# Binding the edge strand and helix end of a Thermoprotei lipoate–protein ligase

The target is lipoate–protein ligase from a Thermoprotei archaeon, possibly only one domain of it. The site is awkward because its chemistry is mixed. An N-terminal strand alternates oily side chains with acidic and basic ones, and beside it the end of a helix offers leucines next to glutamates. A binder has to cover the oily patches, answer charges of both signs, and pair with the strand's backbone without leaving polar groups stranded.

The structures and binding effects on this page are all computed; none has been measured.

Target sequence: MVERMEIVKRIPGGKTLKVEVELEKGIIKKVVFSGDFFAYPPEVFEELEESLRYTRIEEIEEKIRKYHGKIALLGLSLEDIISTLKELLELS

The binder is an antibody Fv, with heavy chain (HC) and light chain (LC). Residues are numbered sequentially along each chain, not by an antibody scheme.

Starting binder: VH: QVQLQQSGAEVKKPGESLKISCEASGYAFLFISIGWVRQMPGKGLEWMGIIKMFKLKIRYSPPFQGQVTITADRSITTAYLEWSSLKASDTAMYYCARENLYVIVKGEQPWGQGTLVTVSS VL: DIQMTQSPDSLAVSLGERATINCESSQTLYSEEKFQDFLAWYQQKPGQPPKLLISWASHRASGVPDRFSGSGSGTSFTLTISSLQAEDVAVYYCQQSRNGHITFGQGTRLEIK

This is the structural model for those sequences.
């Protein structure tokens, strides 16, 4: 069964992050990050989202951290993305 | 499909111990939270507490703190509710349910079928 | 502790008519962090476990008919059944989860008039 989950959260500093996940048996089928933040380059951010497909939820943090220094984020950080995703998946 | 299957009805005497179970199927059990709810005969719903399966974190409703024990066995995907010494006032239907306190889950939120516990002399 | 009070305790409504159930909380259920009211509505038919109808004050759960709607914010919330059907006879509960603890309202029994 594919389970669809989402969380909407105000990040410290006032920006909004929405995380949507499709999950099956502990495997991410799809993840979408959205909100009023800016990410550059956009193709690398899309690559980050795509890299999380078919990832075990225990491995998401490690995969996201590989993008340190490769994406310029305004209004939130990779740590905000990681912590919000962990909250959604009950990993905190 | 996700299901919560509870153990069968129990008839007990005051002072006896009891452990009832809630088995989850169709989930990666380590990544869900299971709550327990009491419903005394003819009465409403009372939340008893929750166990977050990833780190086995437990939170009790204050009236139930110290009155029951919530546990889990991750190897058989099962949560438990346990009394060391039953009272007649423990006579009730007990439900387990998947609970998501801070997130939207777009799908069915299953409840177990309930376990009727009767405590009488 | 956040207390939840429903009104009325019971009501009878004719088939096809509107039913309205109110829920008041002793503290705000709105989270500025999550932009949501932590209020849910459940339906319980005789001999069955409760079934989720509405989450976050107004989000209809999967498979719940359009005649069910939730509204309100902060401390005051309403469940509305726009055209009562025979299968809607049940006890209805509001539930808060704002403070990491769950509290149910006392329940409202809905009958056909």

In the starting model, CDR-H3 lies along the target strand. HC I104 and K106 pair through their backbones with target E6 and R4, and HC V103 covers I7 and L88. CDR-L1 continues along the strand, where LC E33 pairs with target R10. CDR-H1 and CDR-H2 reach towards I57 and L91.

## CDR-H2 and the centre of CDR-H3

The first mutant combines HC F54->G in CDR-H2 with HC I104->L in CDR-H3. Together they are expected to help, and this mutant becomes the current lead. F54 sits against target L91, and G54 gives that contact up. L104 keeps both the backbone pairing and the side-chain contact with target E6. Nearby, HC Y27 gains contact with K25 while HC V105 loses E3. The contacts don't show which edit matters, or why a pair that gives up an oily contact should gain.

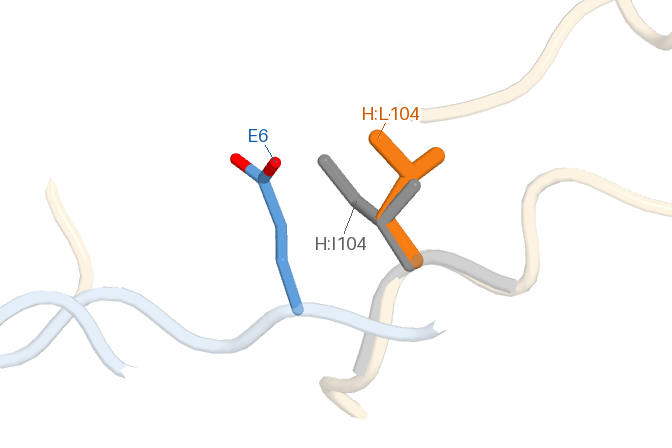
Close-up of HC I104->L beside target E6, with the old side chain in gray, the new one in orange and the target in blue. Each close-up shows one of several predicted models, with close polar atoms joined by dashes; only those that persist from model to model count as bonds in the text.

HC L104->Y tests an aromatic side chain at the same position. It is expected to hurt, so the current lead stays. Y104 itself keeps the backbone pairing and the contact with target E6. The change is next door: HC K106 loses both its packing and its salt bridge with E6. Losing that attraction between opposite charges may be the cost.

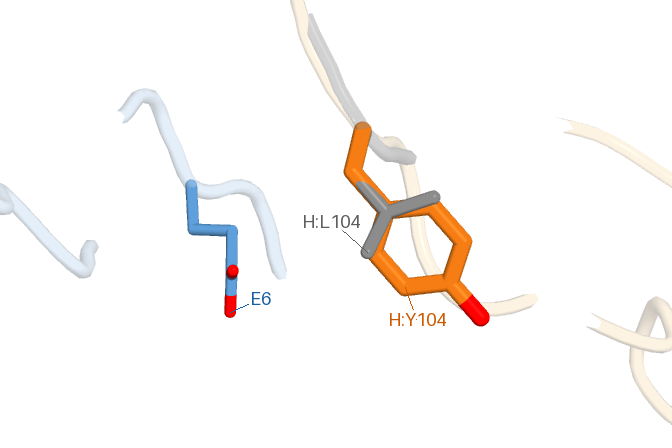
Close-up of HC L104->Y beside target E6.

## CDR-L1 and CDR-H3 along the strand

LC F35->V shortens an oily side chain in CDR-L1. This edit is expected to help by a large margin, and it is carried forward. In the current lead, F35 rests on target R10 and T16; V35 rests on V8 and R10 instead. Two neighbouring contacts disappear, HC Y27 with K25 and LC K34 with K9. A compact oily side chain probably suits the spot beside V8 better than a bulky ring.

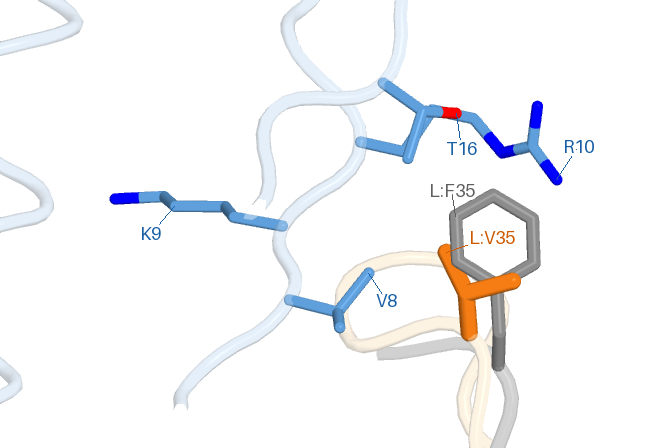
Close-up of LC F35->V with target V8, K9, R10 and T16.

HC K106->E reverses a charge in CDR-H3. Binding is expected to suffer, and the edit is dropped. K106 forms salt bridges with target E6 and E20. E106 keeps the backbone pairing with R4 and forms a salt bridge there instead. The loop also shifts its pairing: HC V103 and V105 gain backbone hydrogen bonds with E6 and R4, while L104 loses its own with E6. The likely problem is charge, since a glutamate cannot attract the two target glutamates that the lysine serves.

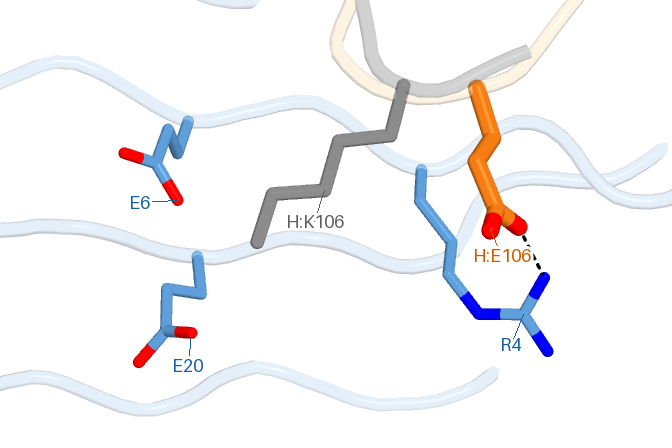
Close-up of HC K106->E with target R4, E6 and E20.

HC V103->F enlarges an oily side chain in the same loop. It is expected to hurt, and the current lead is unchanged. V103 touches target M5 and L88, whereas F103 touches M5, I7, L88 and E90. The backbone of HC S33 also gains a hydrogen bond to E90, and HC V105 gains contact with E3. More contact comes with a worse prediction here, and the contacts don't explain why.

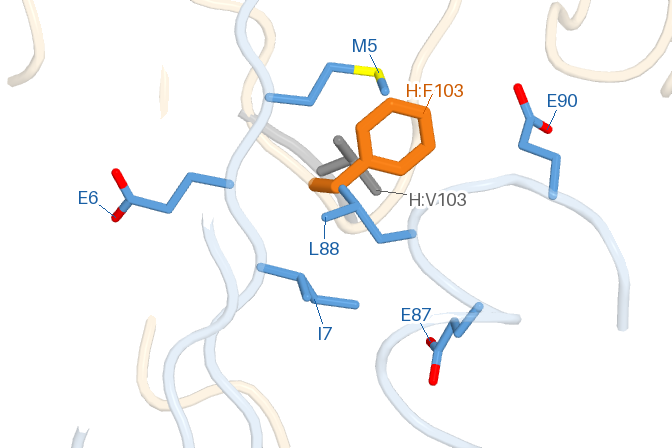
Close-up of HC V103->F with target M5, E6, I7, E87, L88 and E90.

## CDR-L1 and CDR-H1 at the two flanks

LC K34->Y replaces a charged side chain with an aromatic one that is still partly polar. The edit is expected to help, and it joins the current lead. K34 offers a salt bridge with target E87. Y34 trades it for a hydrogen bond to E87 plus contact with I7, K9 and E87, and HC F29 gains contact with K25 and G26. A side chain that is both oily and polar plausibly suits this mixed surface.

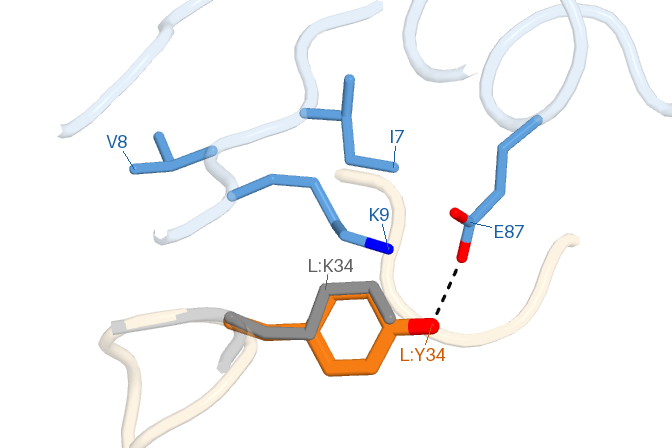
Close-up of LC K34->Y with target I7, V8, K9 and E87.

The next mutant pairs HC F31->L in CDR-H1 with HC V105->P in CDR-H3. The pair is expected to hurt and is not kept. F31 sits on target I57 and L91; L31 moves to L23, I57 and L89. V105 covers M5, but P105 only grazes R4. HC F29 also loses K25 and G26. The lost oily contact at M5 may contribute, though the two edits cannot be separated.

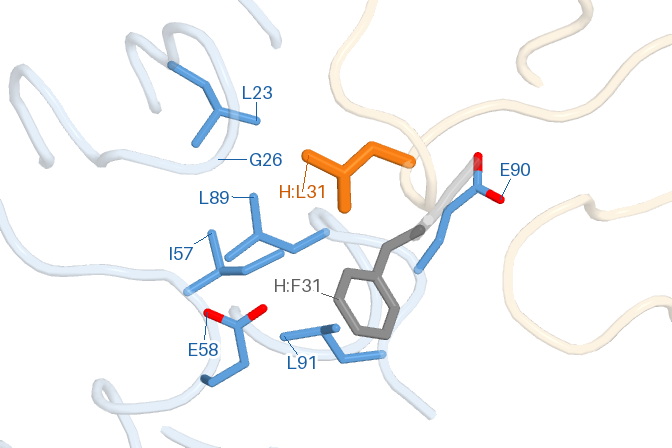
Close-up of HC F31->L with target L23, G26, I57, E58, L89, E90 and L91.

LC V35->G removes the side chain at position 35 altogether. This is expected to hurt, so V35 remains in the current lead. V35 covers target V8 and R10, while G35 has only a marginal contact with R10. LC Y30 gains a hydrogen bond to R10, which evidently does not make up the difference. The simplest reading is that the oily cover over V8 is missed.

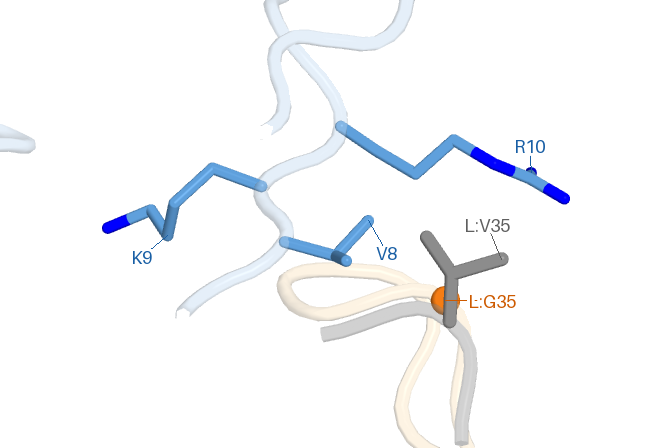
Close-up of LC V35->G with target V8, K9 and R10.

HC F29->I in CDR-H1 and LC E32->R in CDR-L1 come together in one mutant. The combination is expected to help and becomes the current lead. F29 lies against target K25, G26 and I57, while I29 lies against M5, L23, L89 and E90. HC A28 gains contact with E3 and E24 and a backbone pairing with target G26. R32 keeps the hydrogen bond from its backbone to R10, although its positive charge now sits near that arginine's. The move of residue 29 onto oily neighbours may be the benefit, but the pair is not separated.

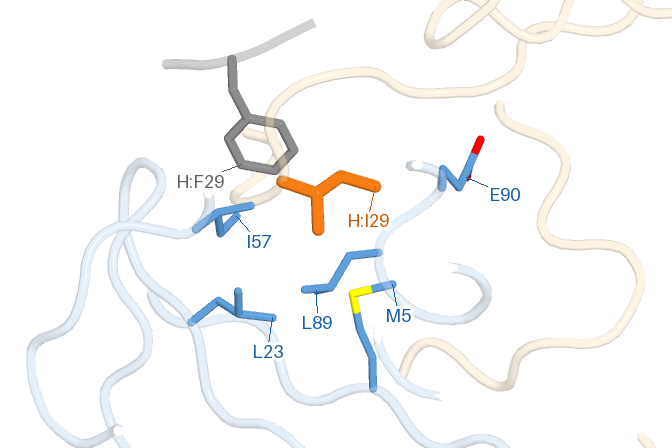
Close-up of HC F29->I with target M5, L23, I57, L89 and E90, the old binder laid onto the new pose.

## CDR-H1 against the strand, with CDR-L1 opposite

HC A28->D puts a negative charge into CDR-H1. It is expected to hurt, and A28 stays. A28 touches target E3, L23 and E24, and its backbone bonds with E3 and G26. D28 keeps only slight contact with K25 and G26. HC I29 also loses M5, and HC K55 loses S92. An aspartate is probably unwelcome close to E3 and E24, which carry the same charge.

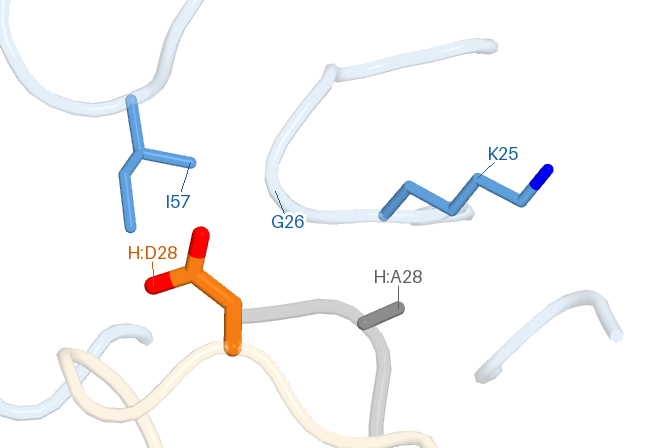
Close-up of HC A28->D with target K25, G26 and I57, the old binder laid onto the new pose.

LC Y34->H swaps one polar aromatic side chain for a smaller one. The prediction is that it hurts, and Y34 is retained. H34 keeps the full set of direct contacts: I7, K9 and E87, with the hydrogen bond to E87. Around it, LC W56 gains V8, HC K55 loses S92, and LC E33 comes near E87, which has the same charge. That repulsion may cost something, but the contacts at position 34 itself don't explain the result.

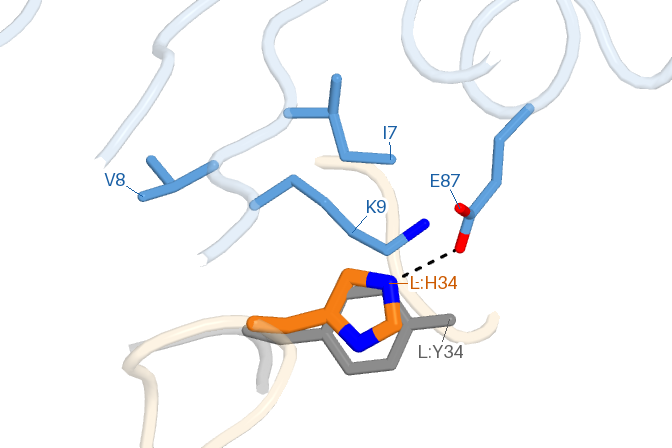
Close-up of LC Y34->H with target I7, V8, K9 and E87.

HC F31->V and LC R32->K are tried together. The mutant is expected to hurt, and the current lead stands. F31 now makes only light contact with target L89, E90 and L91; V31 sits more firmly on L23 and L89. R32's backbone hydrogen bond to R10 is lost, leaving K32 with a faint contact there. HC A28 loses E24 and its pairing with target G26, and HC I29 loses M5, while HC K55 gains L91. The lost hydrogen bonds may matter, but neither edit can be blamed alone.

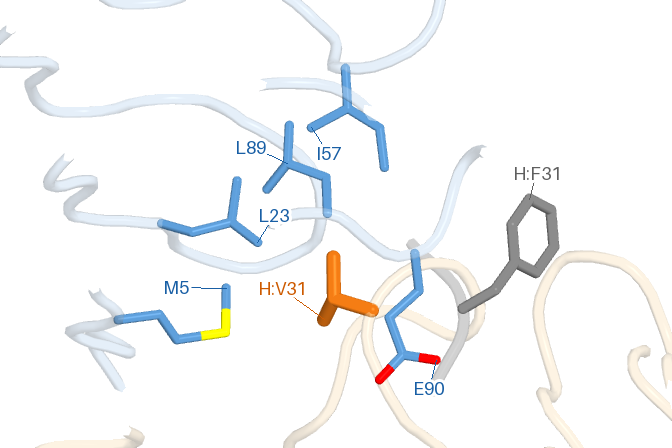
Close-up of HC F31->V with target M5, L23, I57, L89 and E90, the old binder laid onto the new pose.

HC L30->F in CDR-H1 and HC V105->L in CDR-H3 both enlarge oily side chains. Together they are expected to make little difference, and the current lead is kept. L30 covers target I57 and E58, while F30 covers G26 and I57. Both V105 and L105 rest on M5, and HC I29 loses L23. Much of the oily contact survives, which fits a neutral result.

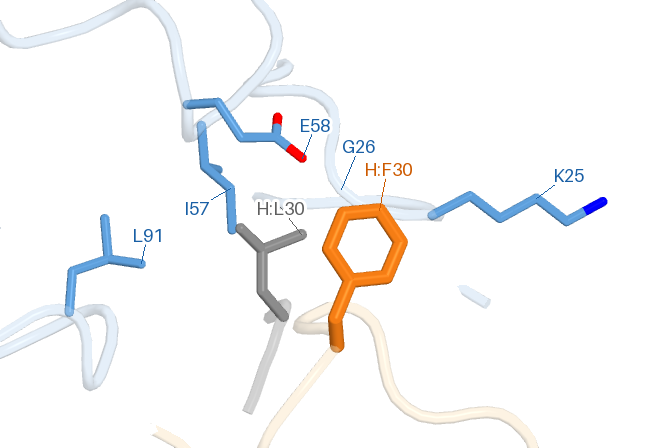
Close-up of HC L30->F with target K25, G26, I57, E58 and L91.

HC G26->T changes a glycine at the start of CDR-H1, not the target's own G26. The edit is expected to hurt and goes no further. HC G26 merely brushes target M1, and T26 has no steady contact. The losses fall on HC A28, which gives up E3, E24 and its pairing with target G26, while HC K52 gains a salt bridge with E90. The added side chain may disturb the loop that places A28.

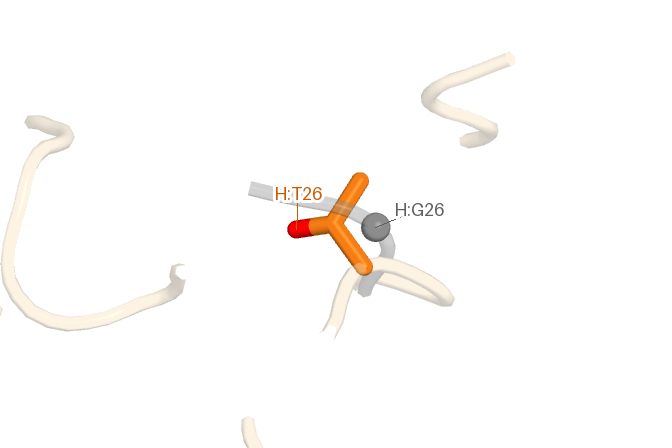
Close-up of HC G26->T, where no target residue is close enough to be drawn.

HC F31->L returns, this time with LC V35->M. The pair is expected to hurt, so the current lead is unchanged. L31 gains firmer contact with target L23, I57 and L89. M35 covers R10 and T16, where V35 covers V8 and R10. HC A28 again loses E3, E24 and its pairing with target G26, and HC K52 again gains a salt bridge with E90. Losing the contact with V8 may matter, but the mutant doesn't isolate it.

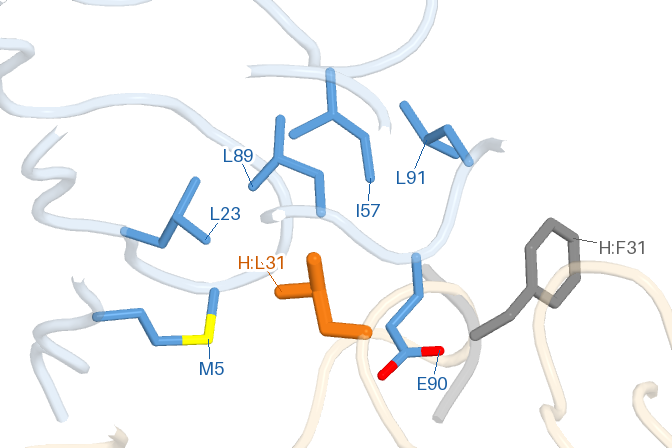
Close-up of HC F31->L with target M5, L23, I57, L89, E90 and L91.

## The best design

The best design is the mutant that brought in HC F29->I and LC E32->R. It also carries HC F54->G, HC I104->L, LC F35->V and LC K34->Y. It is expected to bind far better than the starting binder, and its modelled interface is confident.

Best binder: VH: QVQLQQSGAEVKKPGESLKISCEASGYAILFISIGWVRQMPGKGLEWMGIIKMGKLKIRYSPPFQGQVTITADRSITTAYLEWSSLKASDTAMYYCARENLYVLVKGEQPWGQGTLVTVSS VL: DIQMTQSPDSLAVSLGERATINCESSQTLYSREYVQDFLAWYQQKPGQPPKLLISWASHRASGVPDRFSGSGSGTSFTLTISSLQAEDVAVYYCQQSRNGHITFGQGTRLEIK

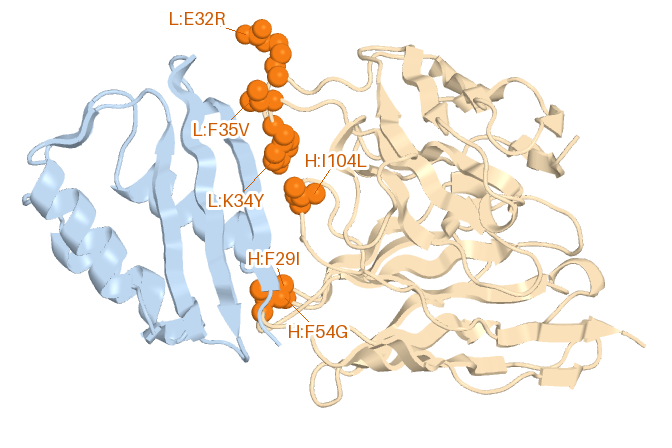
The whole final complex, with the target in pale blue, the binder in pale orange and the side chains that differ from the start as orange spheres.

## What this target wants from a binder

The predictions favor a binder that pairs with the strand's backbone and matches each side chain to its local patch. In CDR-H3, position 104 favors leucine over tyrosine, and 106 favors a positive charge facing target E6; glutamate there is expected to hurt. Position 103 favors valine over phenylalanine, so extra contact is no guarantee of a gain. At 105, an oily side chain over M5 looks suitable, while proline is doubtful, having been tried only alongside another edit.

In CDR-L1, position 35 gives the clearest lesson: valine is favored over both a bulky phenylalanine and a bare glycine. Methionine also looks poor, though only as part of a pair. Position 34 favors tyrosine over lysine and histidine, for reasons the contacts only partly show. Arginine at 32 belongs to a helpful pair, so its own share is unknown.

In CDR-H1, the predictions favor keeping glycine at 26 and small, uncharged alanine at 28, away from the acidic side chains of E3 and E24. Isoleucine at 29 reaches an oily pocket, but its credit is shared with LC R32. Phenylalanine at 31 is best left alone for now: leucine and valine appear only in mutants expected to hurt, always with a second edit. The main things to avoid are negative charge near the target's glutamates, bulk where a compact side chain already fits, and edits that loosen A28's hold on the strand.